# Mutating a minibinder against a Streptomyces FaeA/PapI family regulator

The target is a FaeA/PapI family transcriptional regulator from Streptomyces, possibly just one domain of it. The site is a face formed by two helices, a strand residue and nearby loops.

Target sequence: MSDRAFRLYCYLLHYSRGWVTVQEAADACSLTNHQAREPLSELRKEGIVESRRVYEMGAHGRKTWHTHFRLLPETTNEAAS

Starting 64-residue binder: GLSDKEEFERFLEENDDPFAQLFKREYRRVSGNKRAQKFLIRFFKYLRKNGVKDFDDFLAILEQ

All structures and effects on binding here are computed, and none comes from a laboratory test. The binder meets the target with its helices 2, 3 and 4. Each mutant is made from, and compared with, the current lead, initially the starting binder.

## A36F

A36F yields a binder predicted to be equivalent to the current lead. In binder helix 3, A36 makes a backbone-to-backbone hydrogen bond with target E46. Phenylalanine gives that up and packs on target Y9 and I48, while binder F39 loses its E46 contact. The gains and losses may cancel, and A36 stays.

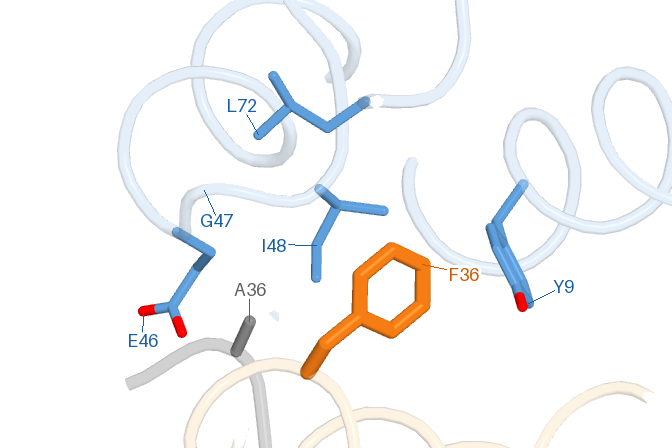
A36F near target Y9, E46 and I48, with the old side chain gray, the new one orange and target residues blue. Here and below, any dashes link polar atoms that lie close in one sampled model; the description keeps to bonds found in a majority of the models.

## R29F

Predicted binding with R29F worsens. R29, in helix 2, packs on target L71 and E74 and hydrogen-bonds to L72's backbone and to T75. Phenylalanine rests against target R17, P73 and E74 without those bonds. Binder E26 also trades its hydrogen bond to target Y9 for a salt bridge with R17. This loop probably suits a flexible hydrogen-bond donor better than a ring.

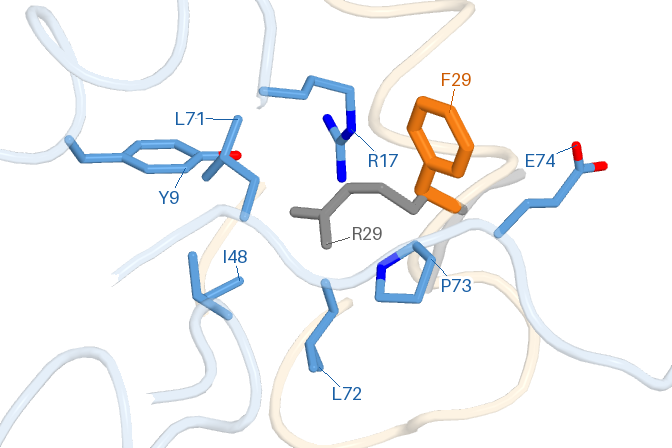
R29F with target R17 and the L71 to E74 stretch.

## A36F and F58Q

Grafting A36F and F58Q onto the current lead loosens its modelled grip. F36 sits as before. In helix 4, F58 packs on target C10 and L13, whereas glutamine hydrogen-bonds to target H14 instead. Since A36F alone is neutral, F58Q is the likelier cause, perhaps because it uncovers a hydrophobic patch.

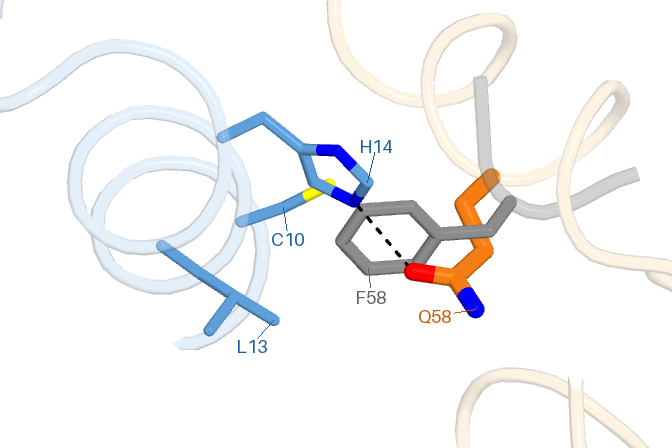
F58Q beside target C10, L13 and H14.

## E26Q

For E26Q, the predicted outcome is a gain of affinity. Glutamine keeps this helix 2 position's hydrogen bond to target Y9 and its packing on L13, and takes over the target L71 contact from binder R29. A neutral amide is plausibly cheaper than a carboxylate to bury among leucines. This mutant becomes the current lead.

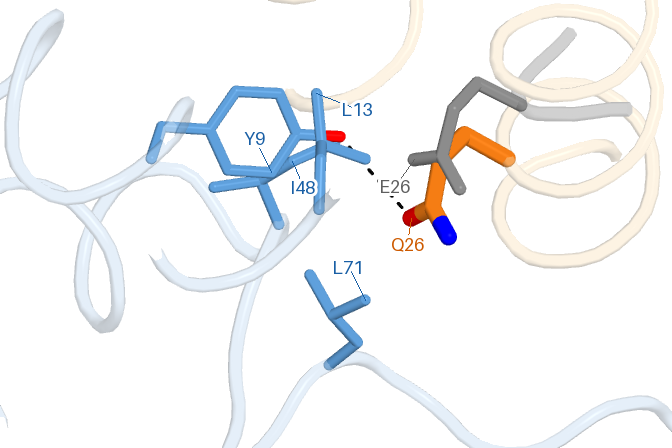
E26Q among target Y9, L13 and L71.

## R29Y

With R29Y applied, binding is expected to be reduced. In the current lead, R29 hydrogen-bonds to the backbone of target L72 and forms a salt bridge with E74. Tyrosine retains only packing on L72 and P73, and binder A36 loses its backbone bond too. As with phenylalanine, the ring seems a poor substitute for arginine's polar reach.

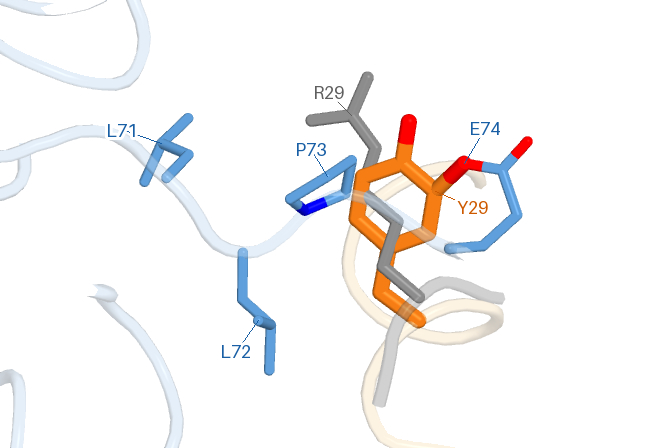
R29Y along target L72, P73 and E74.

## F39M

F39M yields a far looser binder in the prediction. From helix 3, F39 fills a largely hydrophobic pocket lined by target M1, F6, Y9, L43, E46 and I48. With methionine, the binder cannot be placed reliably. Hydrophobicity alone is apparently insufficient, and the ring's shape probably matters.

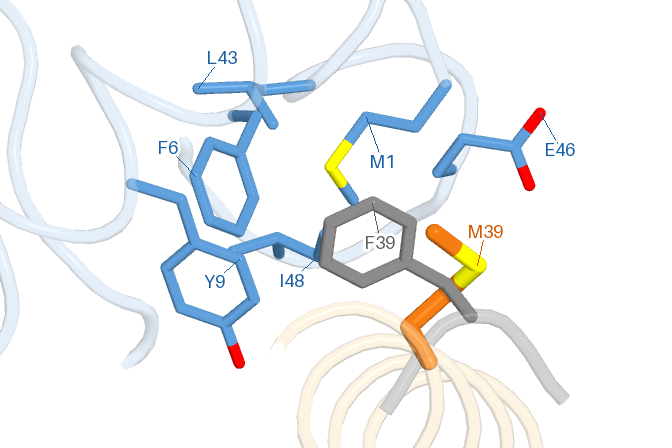
F39M with target M1, F6, Y9, L43, E46 and I48.

## I61V

Predicted binding with I61V holds. The backbone of I61, in helix 4, hydrogen-bonds to target R7, while valine only grazes R7 and C10. Neither that bond nor isoleucine's extra carbon seems to contribute much. The current lead is unchanged.

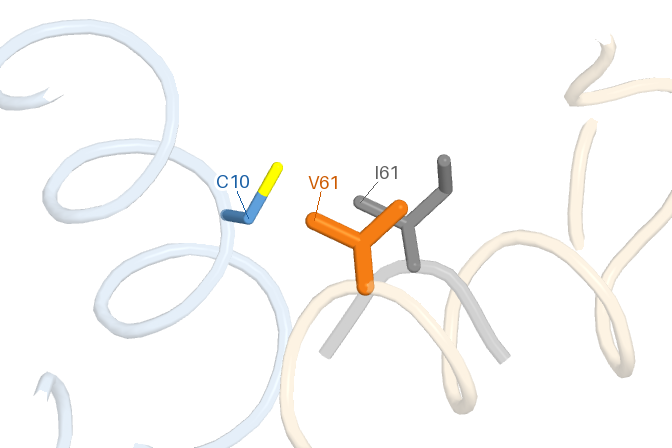
I61V next to target C10.

## F43Y

Grafting F43Y onto the current lead greatly loosens its predicted grip. F43, one turn beyond F39, nestles against target F6, Y9, C10 and L13. The tyrosine mutant has no dependable binding mode. Its added hydroxyl probably finds neither room nor a partner in this snug, nonpolar spot.

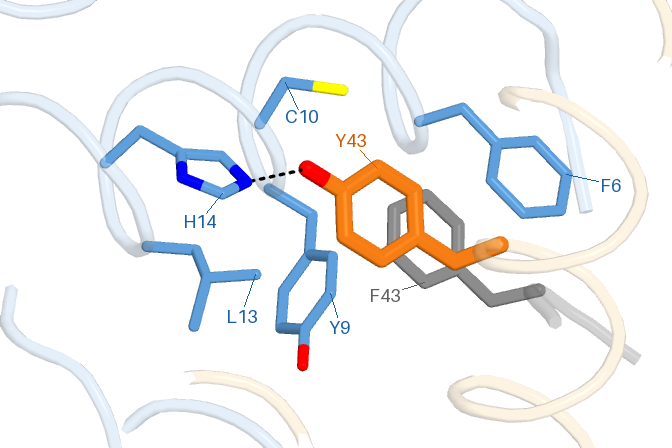
F43Y facing target F6, Y9, C10 and L13.

## L22M and L59E

For L22M with L59E, the computed outcome is a gain of affinity. In helix 2, L22 just brushes target L13, and the longer methionine packs against it. In helix 4, glutamate keeps L59's packing on target H14 and adds a hydrogen bond to it. Either could help, and this mutant cannot separate them. Both are carried forward.

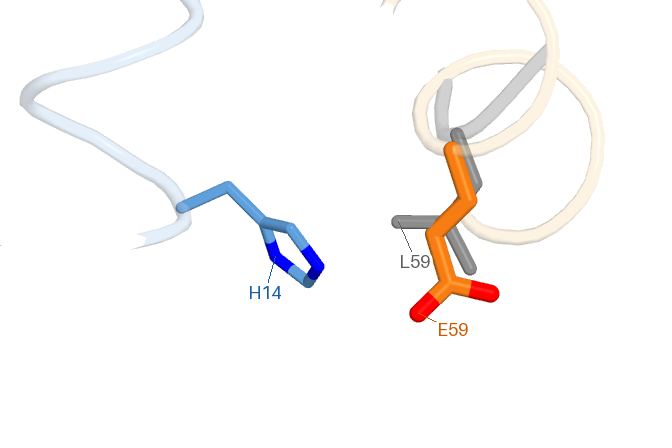
L59E beside target H14.

## I61F

With I61F applied, predicted binding is enhanced. I61 now makes only glancing contact with target C10. Phenylalanine packs on both R7 and C10 and restores the backbone hydrogen bond to R7, although binder F58 slips off target L13. The larger ring may cover surface that isoleucine and valine leave open. F61 joins the current lead.

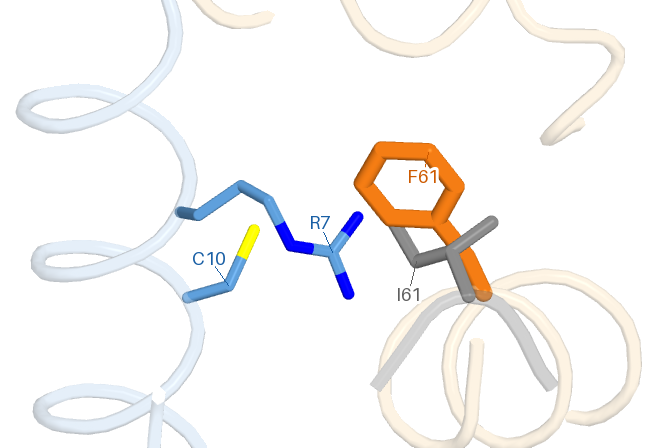
I61F against target R7 and C10.

## F58W

F58W yields a binder modelled as much looser. F58 lies on target C10 and H14, and tryptophan touches both plus L13, so the contacts don't explain the drop. Given the glutamine mutant as well, this position may need a nonpolar side chain of about phenylalanine's size.

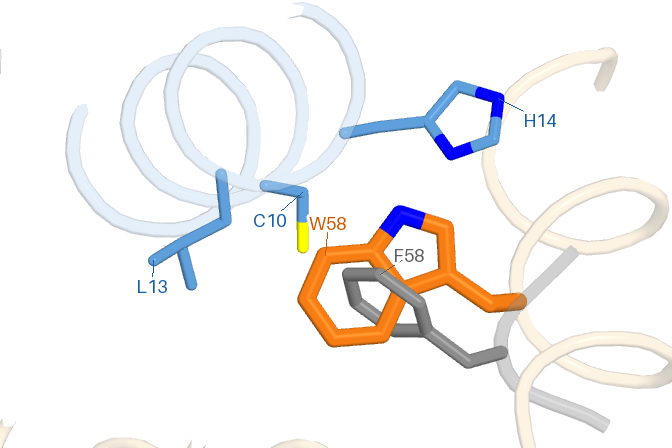
F58W with target C10, L13 and H14.

## R35E and R42A

Predicted binding with R35E and R42A worsens. Both helix 3 arginines form salt bridges with target E46. E35 puts a negative charge beside that glutamate, and A42 merely packs on target F6. Lost attraction and new repulsion probably account for the decline, though neither mutation is tested alone.

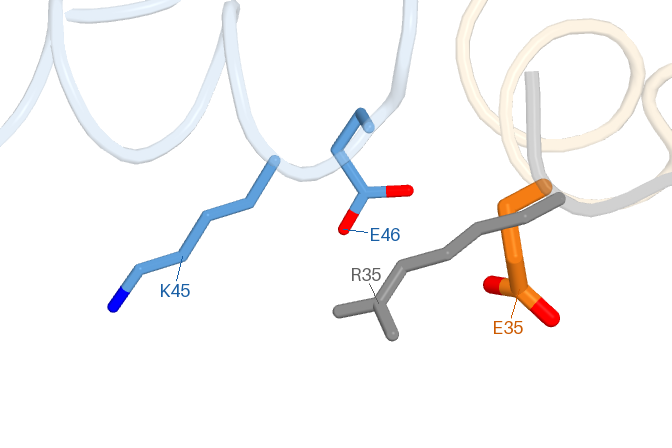
R35E near target K45 and E46.

## F61H and L62I

Grafting F61H and L62I onto the current lead leaves its predicted grip unchanged. Histidine loses F61's contacts with target R7 and scarcely reaches C10. Next door, isoleucine packs on target C10, H14 and Y15 just as L62 does, and binder F58 regains target L13. That may compensate, but phenylalanine does not look indispensable at 61. Neither mutation is kept.

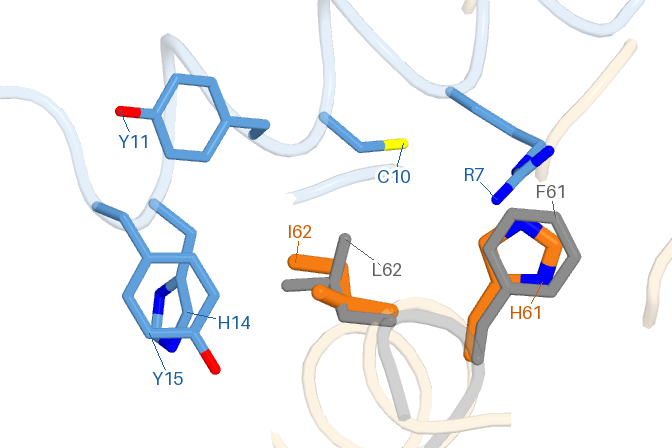
F61H and L62I alongside target R7, C10, H14 and Y15.

## L47K

For L47K, the predicted outcome is a large loss of affinity. Binder L47, in helix 3, hardly meets target C10, yet lysine leaves no credible pose for the complex. Such a slight contact can't explain this. The leucine may support the binder's own core, where a charge would be costly.

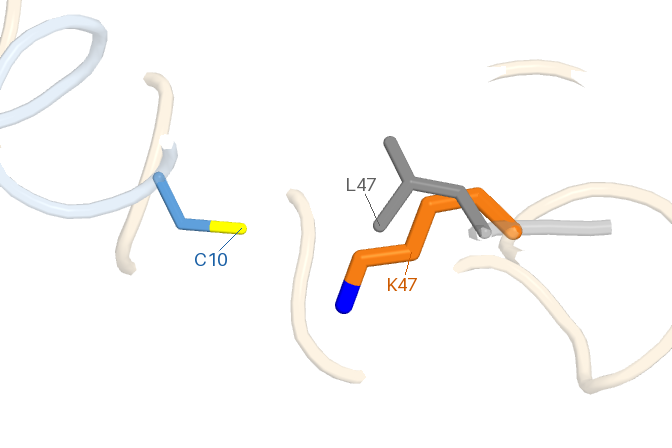
L47K, laid onto the earlier design's pose, near target C10.

## A36L

With A36L applied, binding is expected to be sharply reduced. A36 lies against target G47 and bonds to the backbone of E46. Leucine only skims target E46, G47 and I48, while binder Q26 and L40 both lose target Y9. Size alone can't be the reason, since phenylalanine is tolerated in the starting binder. Perhaps branched leucine pushes the helix away, whereas a flat ring finds alternative packing.

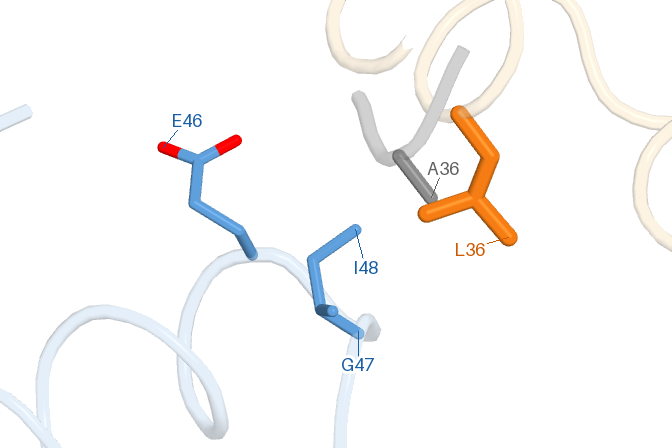
A36L by target E46, G47 and I48.

## R29F and F39Y

R29F with F39Y yields a far looser binder in the model. R29's bonds to the target loop and F39's pocket contacts vanish, and neither replacement finds a stable contact. The pose shifts, and binder R42 loses its salt bridge to target E46. R29F is already unfavorable alone, and a hydroxyl may suit the F39 pocket poorly, but their shares are unresolved.

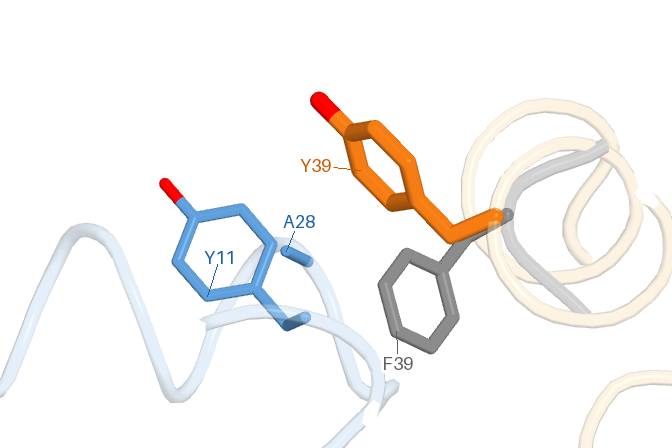
F39Y with target Y11 and A28, the old binder laid onto the new pose.

## Y46I

Predicted binding with Y46I holds. Binder Y46, late in helix 3, packs on target F6, and isoleucine does likewise. Elsewhere, binder R42 and F43 gain target M1, Q26 loses its hydrogen bond, and R29 trades its bonds with target L72 and E74 for one to P73's backbone. Those individual polar bonds therefore seem negotiable. Y46 stays.

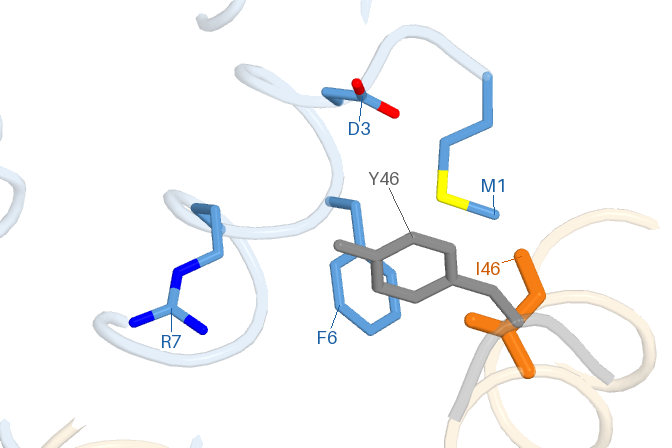
Y46I near target M1, D3, F6 and R7.

## What this target wants from a binder

The best design carries L22M, E26Q, L59E and I61F. It is predicted to bind far better than the start, with a confidently modelled interface.

Final sequence: GLSDKEEFERFLEENDDPFAQMFKRQYRRVSGNKRAQKFLIRFFKYLRKNGVKDFDDFEAFLEQ

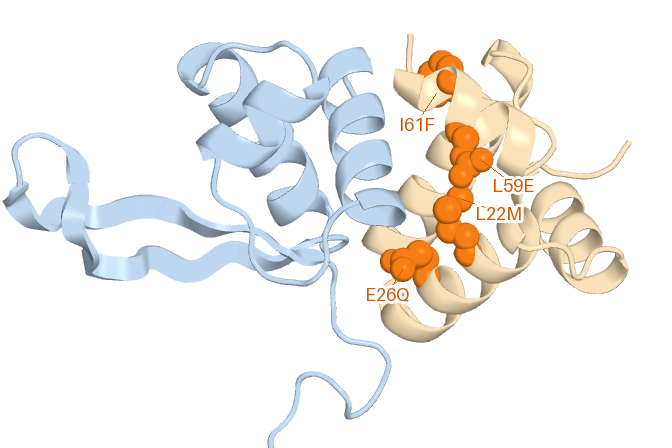
The whole final complex, target pale blue and binder pale orange, with side chains that differ from the start as orange spheres.

The predictions favor a hydrophobic center, with phenylalanines at binder positions 39, 43 and 58 covering the target's F6, Y9, C10 and L13 face and the adjoining L43/I48 pocket. Around it they favor neutral glutamine at 26, arginine at 29 for the target's L72 to E74 loop, and the arginine pair at 35 and 42 for target E46. Binder M22 and E59 are favored as a pair, and phenylalanine beats isoleucine at 61. Positions 46 and 62 appear to tolerate isoleucine.

The predictions argue against changing the size or polarity of the three central phenylalanines, placing a ring at binder position 29, leucine at 36 or lysine at 47, and swapping the arginines around target E46 for an acid and an alanine.